# Minibinder substitutions against FliS

The target was the flagellar protein FliS from Planctomycetaceae.

Target sequence: MSFAQQAYRRSTQTQWTRIDLLLALYAATERTLLAGAAAVEQNDLDQASAKAVHARKQLLAILEGVEPGPDGGADNIRRLLTFCHHCVNVNTSASWNDAARIIRTLKSAFEGVQDEARQLEAAGEIPSLDVTSRRAVVA

Starting binder: MELSPRERVARRLQERLRGNGGELADLVEKARRFLEANPDAEERLRAEVRRRPAELRDQPSPEGFLFKVGANQRIYLN

Structure prediction before any mutation:
Amino acid sequence: MSFAQQAYRRSTQTQWTRIDLLLALYAATERTLLAGAAAVEQNDLDQASAKAVHARKQLLAILEGVEPGPDGGADNIRRLLTFCHHCVNVNTSASWNDAARIIRTLKSAFEGVQDEARQLEAAGEIPSLDVTSRRAVVA
Amino acid sequence: MELSPRERVARRLQERLRGNGGELADLVEKARRFLEANPDAEERLRAEVRRRPAELRDQPSPEGFLFKVGANQRIYLN
């Protein structure tokens, strides 16, 4: 086996799972919100505006994965995500930091199941993130 | 009662989300009151973002992938 083939195998051993990609989204969102807080604190209106555009897309992407329902537990998550958007619109250092704290707390919950979720995907118990047909629920 | 492997992950996730509620108690209350006063707030977020993602909808793009990743979490929440 050539050195090039060994290097390629090492790179594919770190392939991202569904949970890894999801946690990366939550982490990126947290960083964007903290950067927005810092921009406001420095009175950098251009940077705060750019971070707000980014944050709105990230928040909506997360929100699309939480199904709406009649006052179930998921409704609290949807309320918190919508409130994060409100915090961005309030546009104070404190409000941006409140939004970041919400995202960090949600991220922490998913971090707690990260290893098990990785194992489920590796075992084929849940599908990899790709085409729609591969997202079918396993019964 | 036996849960499937996926259902065990979902249950553990819900327990962690419930346990974290104390850390956010002040923000949970603020969010509840805000949403009661602003019932259209979610629709407003969707309207603000959709104009930009709709312009890129048919392209393989970081924004399209972002939404694909976000939708992924439903496998753990349902």

All structures and binding effects here were predicted from modelled interfaces, not measured.

## Charged contacts and central helices

The first mutant was E42D+E63A+L77T. Binder E42 and E63 had formed salt bridges with target R78 and K57, and L77 had touched target V66. Introduced together, the substitutions were predicted to be neutral for binding. D42 kept its bridge, A63 lost contact, and T77 met target F110. The K57 bridge appeared dispensable, and the starting binder remained the current lead.

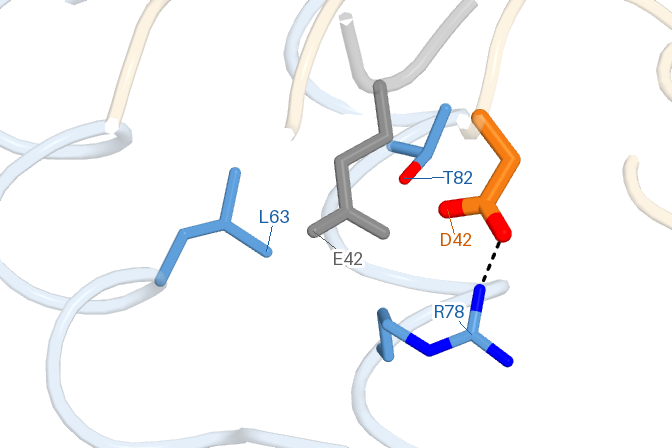
E42D near target L63, R78 and T82, with the old side chain gray, the new one orange and target residues blue. Throughout, dashed lines are the polar contacts of just the one model drawn; the text follows the consensus of the predictions, so the two can differ.

In L27A+V49A+G70A, L27 had rested on target D98, R101 and I102, V49 on R56, K57 and L60, and G70 had grazed the surface around A61. Predicted recognition was poorer than in the current lead. A27 retained only target I102, A49 met E64, and A70 met A61. Reduced packing at position 27 was one possible cause.

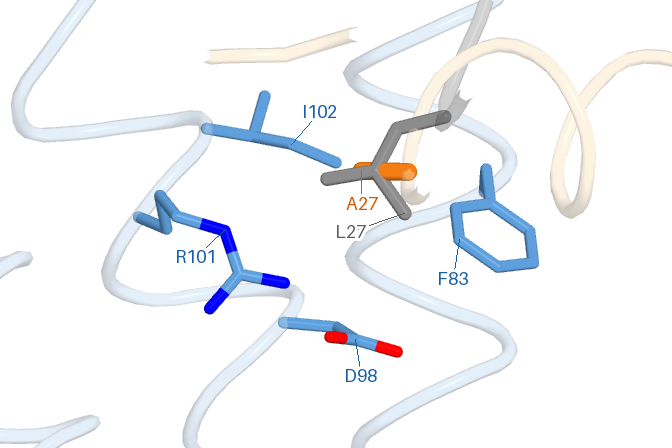
L27A beside target F83, D98, R101 and I102.

R52Y+E63K+A71F replaced binder residues that had touched target V53, paired with K57 and skimmed A61 and G65, respectively. The screen predicted essentially unchanged binding. Y52 added a hydrogen bond to target R56, K63 had no stable partner, and F71 hardly engaged. Even charge reversal at position 63 seemed tolerable.

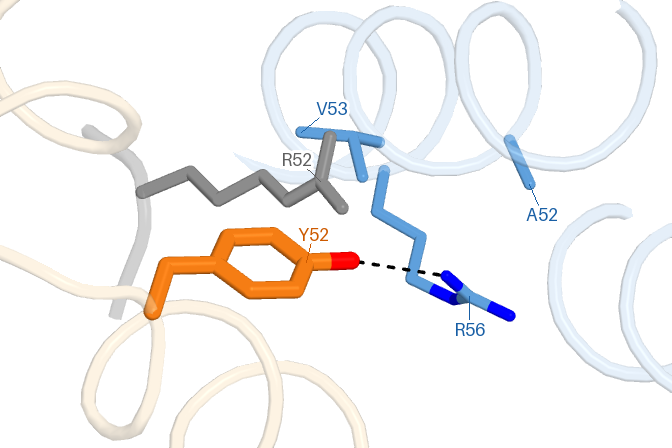
R52Y beside target A52, V53 and R56, with the old binder overlaid on the new pose.

## Hydrogen bonds and nearby packing

Next came R16E+N72D+Q73H. R16 had hydrogen-bonded to the target backbone at S108 and A109, N72 to R18, and Q73 to Y26 and the I62 backbone. Modelled affinity stayed about level. All these bonds disappeared and the binder shifted, so contacts made elsewhere may have compensated.

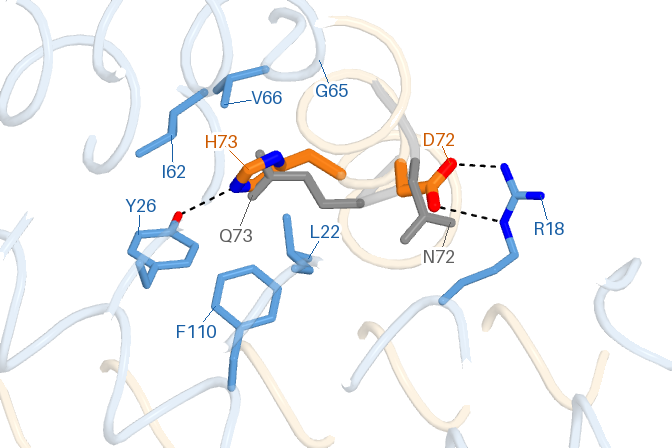
Q73H and N72D among target R18, L22, Y26, I62, G65 and F110.

R16T+L45V+G70I again removed the arginine bonded to the target backbone, along with L45, which had lain against target R56, L60 and H85, and the barely engaged G70. This amounted to a neutral change in predicted binding. In a shifted pose, T16 touched target A109, V45 touched T82, and I70 reached L25, A61 and I62. Added packing perhaps offset the lost bonds.

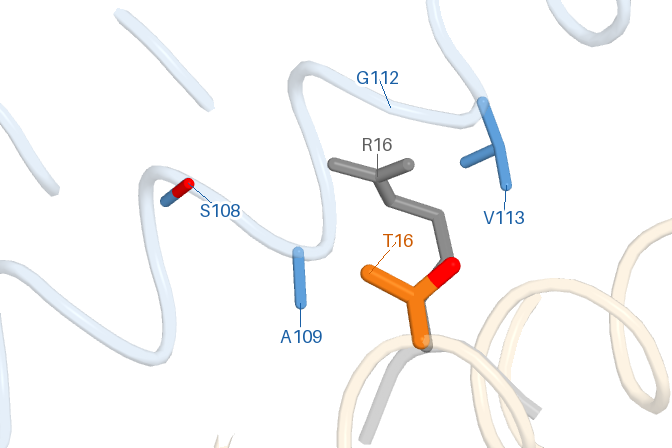
R16T beside target S108, A109, G112 and V113.

L27Y+E42A+V49A revisited binder contacts with target D98, R101 and I102 (L27), L63 and R78 (E42), and R56, K57 and L60 (V49). In this binder, the combination was computed to be neutral. Y27 preserved the leucine's contacts and hydrogen-bonded to target D98, while both alanines barely reached FliS. The R78 salt bridge looked optional too.

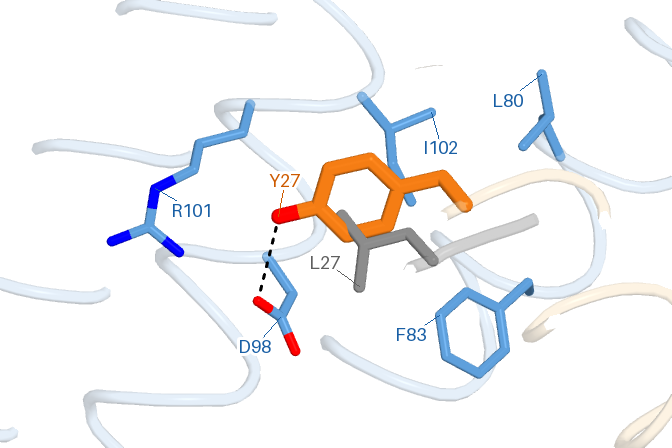
L27Y among target L80, F83, D98, R101 and I102.

In V9Y+E42L+F65W, V9 had touched target V113, E116 and L120, E42 had paired with R78, and F65 had leaned on L21. Predicted recognition roughly equalled that of the current lead. Y9 added target A117, L42 lay along R78, R79 and T82, and W65 reached A7, Y8 and S11. Broader contact brought no net gain, possibly because packing was lost at binder V28 and L35.

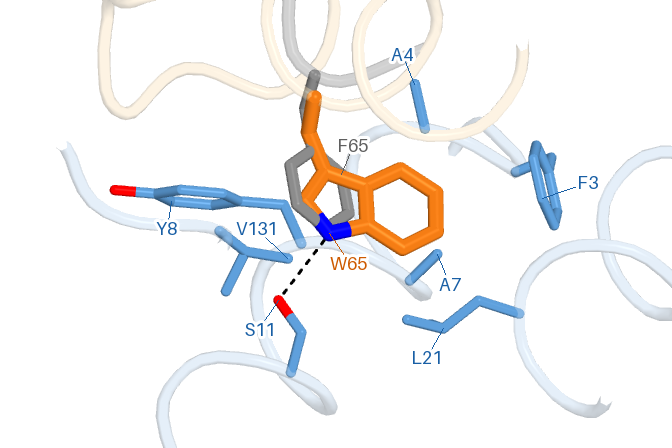
F65W near target A7, Y8, S11 and L21.

## Binder helix 1 and the opposing helices

L13A+G21F+E42V changed a leucine against target A109, F110 and V113, a glycine without stable contacts, and the partner of target R78. The screen predicted stronger binding, and this mutant became the current lead. A13 kept target F110 and V113, F21 settled onto N76 and L80, and V42 onto R79 and T82. Covering unused surface with an aromatic ring plausibly helped, although no substitution was tested alone.

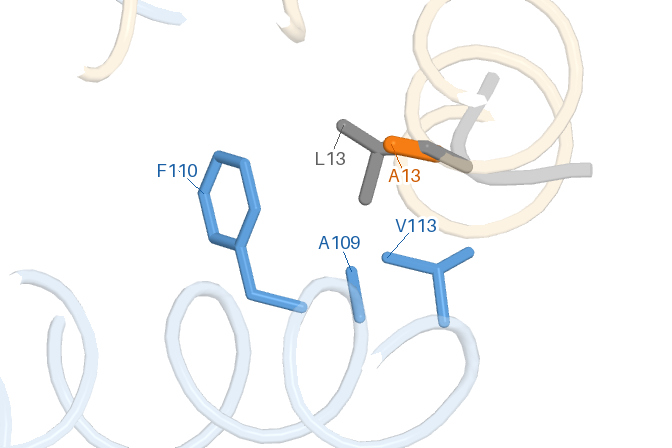
L13A beside target A109, F110 and V113.

A41R+F67Q+G70L followed. A41 had grazed target T82, F67 had covered L60 and A61, and G70 had lightly touched the surface around L25 and A61. Modelled affinity fell sharply. R41 contacted target T82 and L70 contacted L25 and A61, but Q67 only brushed E64. Putting a polar amide on a hydrophobic patch was a likely cost. Bulk at position 70 was a weaker explanation, since isoleucine had been tolerated.

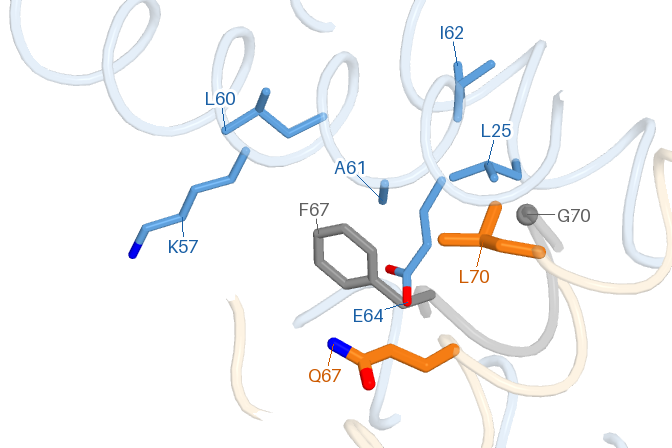
G70L and F67Q near target L25, L60, A61, I62 and E64.

In L17F+K30F+A41R, L17 had nestled against target I77, L106 and A109, K30 had touched F83 and paired with D98, and A41 had grazed T82. The result was a large downgrade in predicted binding. F17 added target F110, F30 lost the salt bridge, and R41 hydrogen-bonded to H86. A41R was common to this mutant and the previous one, making it suspect, though its contacts did not explain the drop.

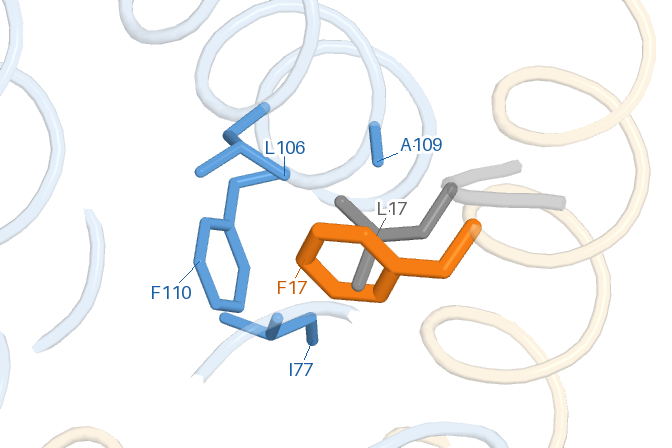
L17F among target I77, L106, A109 and F110.

## Position 17 and the end of binder helix 3

L17I+Q73L+R74Y altered the same leucine, the glutamine bonded to target Y26 and I62, and an arginine that had formed salt bridges with target E64 and E67. The combination was a predicted setback. I17 kept the same partners, L73 traded hydrogen bonds for packing, and Y74 lost both bridges while bonding to the target G65 backbone. An aromatic ring probably could not replace a positive charge beside these acidic residues.

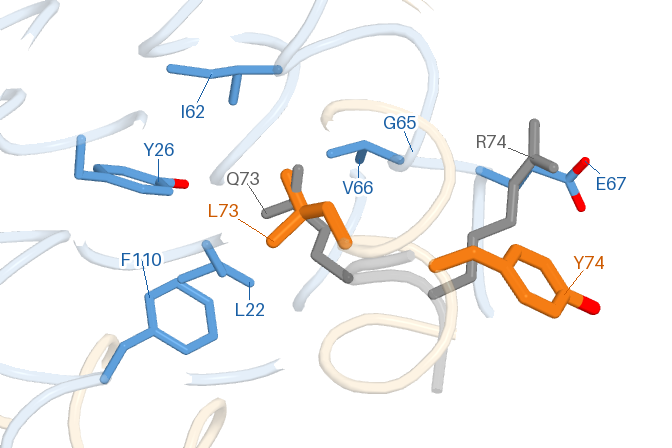
Q73L and R74Y near target L22, Y26, I62, G65, E67 and F110.

In P5F+L17M+R74L, P5 had touched target L120, L17 had touched I77, L106 and A109, and R74 had paired with E64 and E67. Predicted recognition was poorer than in the current lead. F5 added target E116 and M17 added F110, but L74 made no salt bridges. This again suggested that the charge mattered, although both R74 mutants also changed L17.

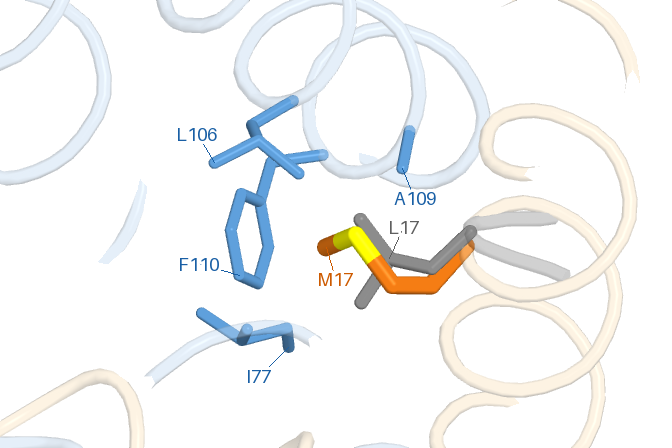
L17M among target I77, L106, A109 and F110.

R16Q+V49L+Y76V replaced the arginine bonded to target S108 and A109, a valine on target L60, L63 and E64, and a tyrosine spanning target I19, L22, F110 and A117. The screen predicted weaker binding. Q16 lost the hydrogen bonds, L49 kept the same partners, and V76 reached only target R18 and I19. Since earlier R16 substitutions had been tolerated, losing the ring seemed the likelier cause.

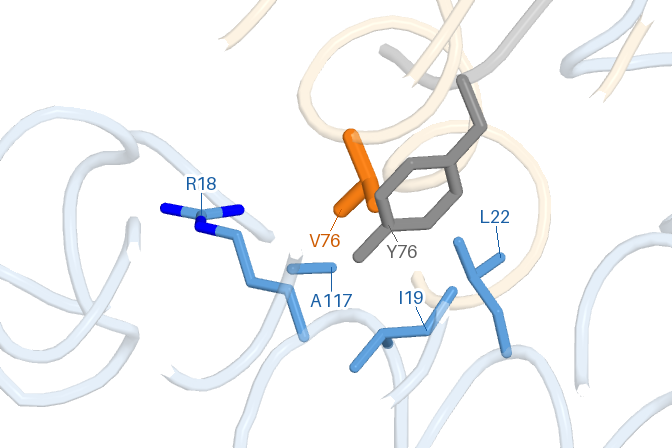
Y76V near target R18, I19, L22 and A117, with the old binder overlaid on the new pose.

In R46K+R57Q+Q73K, R46 had touched target P68 and the like-charged R78, R57 had paired with E64, and Q73 had bonded to Y26 and I62. The substitutions lowered computed affinity. The pose shifted, K46 stayed near target R78, Q57 disengaged, and K73 moved to L129. Binder L17 also lost packing. Because Q73H had been tolerated, this wider disruption may have mattered more than the glutamine's bonds alone.

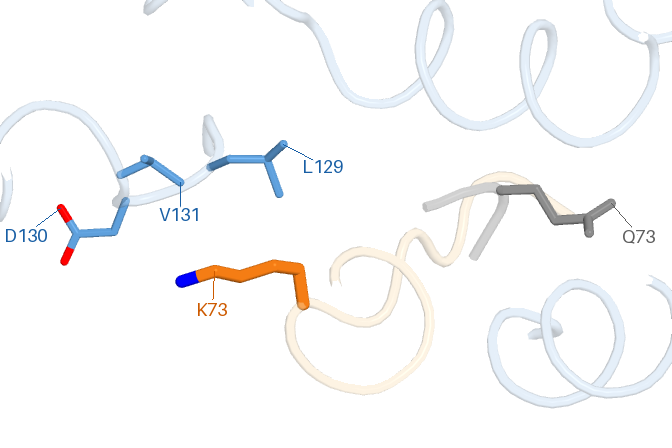
Q73K near target L129, D130 and V131, with the old binder overlaid on the new pose.

## The target's N-terminus and hydrophobic patches

L35S+V49A+P62E changed a leucine against target R79, the valine on target L60, L63 and E64, and a proline without stable contacts. It was a predicted upgrade and became the current lead. S35 and A49 kept their partners, while E62 hydrogen-bonded to target S2 and touched A4. Engaging the target's N-terminus may have helped. V49A was harder to credit, having also appeared in mutants predicted to be weaker or neutral.

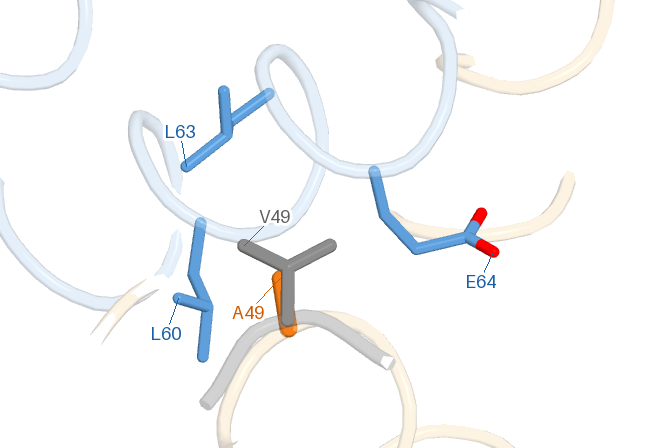
V49A beside target L60, L63 and E64.

In V9L+N20S+Y76F, V9 had touched target V113, E116 and L120, N20 had bonded to T105 and S108, and Y76 had covered I19, L22, F110 and A117. Introduced together, they improved predicted binding and were carried forward. L9 added target A117, S20 kept the T105 backbone bond, and F76 lay against R18, I19 and L22. Leucine perhaps fitted its largely nonpolar patch better, though its contribution was not isolated.

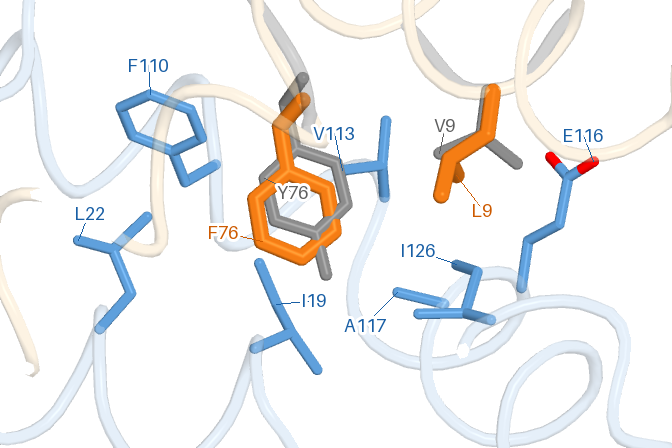
Y76F and V9L near target I19, L22, F110, V113, E116 and A117.

V28L+N72S+F76Y replaced a valine on target L80, an asparagine bonded to target R18, and the phenylalanine on target R18, I19 and L22. Predicted recognition about equalled that of the current lead, which was retained. L28 added target N76, S72 lost its hydrogen bonds, and Y76 bonded to the I19 backbone. Either aromatic residue appeared acceptable at position 76.

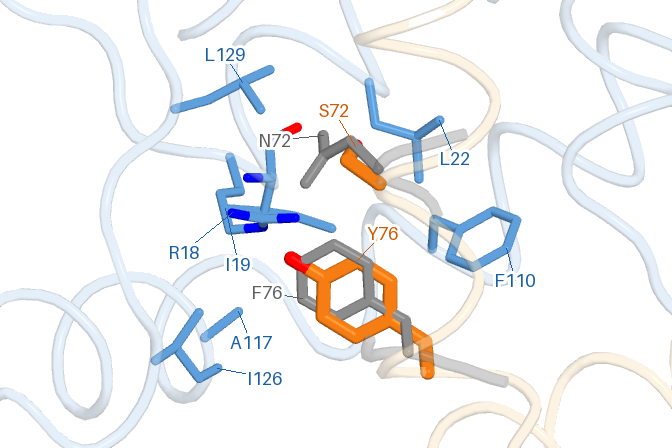
F76Y and N72S near target R18, I19, L22, F110 and L129.

## What FliS wanted from a binder

The best design carried V9L+L13A+N20S+G21F+L35S+E42V+V49A+P62E+Y76F. It was predicted to bind far better than the starting binder, with a confidently modelled interface.

Final binder: MELSPRERLARRAQERLRGSFGELADLVEKARRFSEANPDAVERLRAEARRRPAELRDQPSEEGFLFKVGANQRIFLN

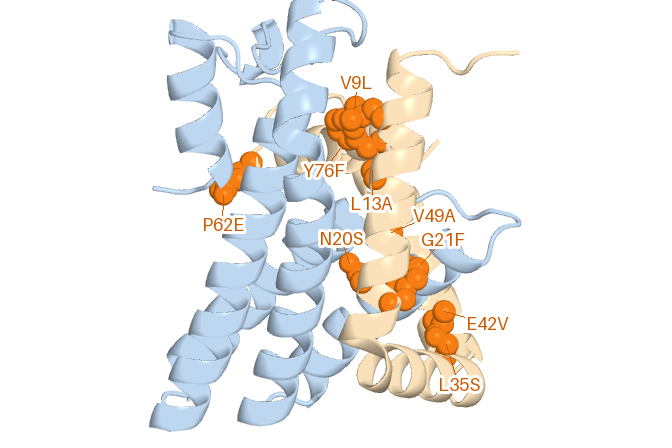
The final complex, with the target pale blue, the binder pale orange and side chains differing from the start as orange spheres.

The predictions favored hydrophobic coverage along binder helix 1: leucine at 9 against target V113 and A117, leucine at 17 against I77 and A109, phenylalanine at 21 over N76 and L80, and leucine or tyrosine at 27 against I102. On helix 3, they favored phenylalanine at 67 on target L60 and A61, and an aromatic ring at 76 against I19 and L22.

Among polar contacts, they favored arginine at binder position 74 beside target E64 and E67, glutamate at 62 near S2, and glutamine at 73 by Y26, although histidine was tolerated there. Salt bridges from binder positions 42 and 63 appeared unnecessary, and small side chains sufficed at 13, 20, 35 and 49.

The predictions argued against arginine at binder position 41, replacing L17, shrinking L27, removing the rings at 67 or 76, and losing the charge at 74. Because substitutions were always combined, each preference remained an inference.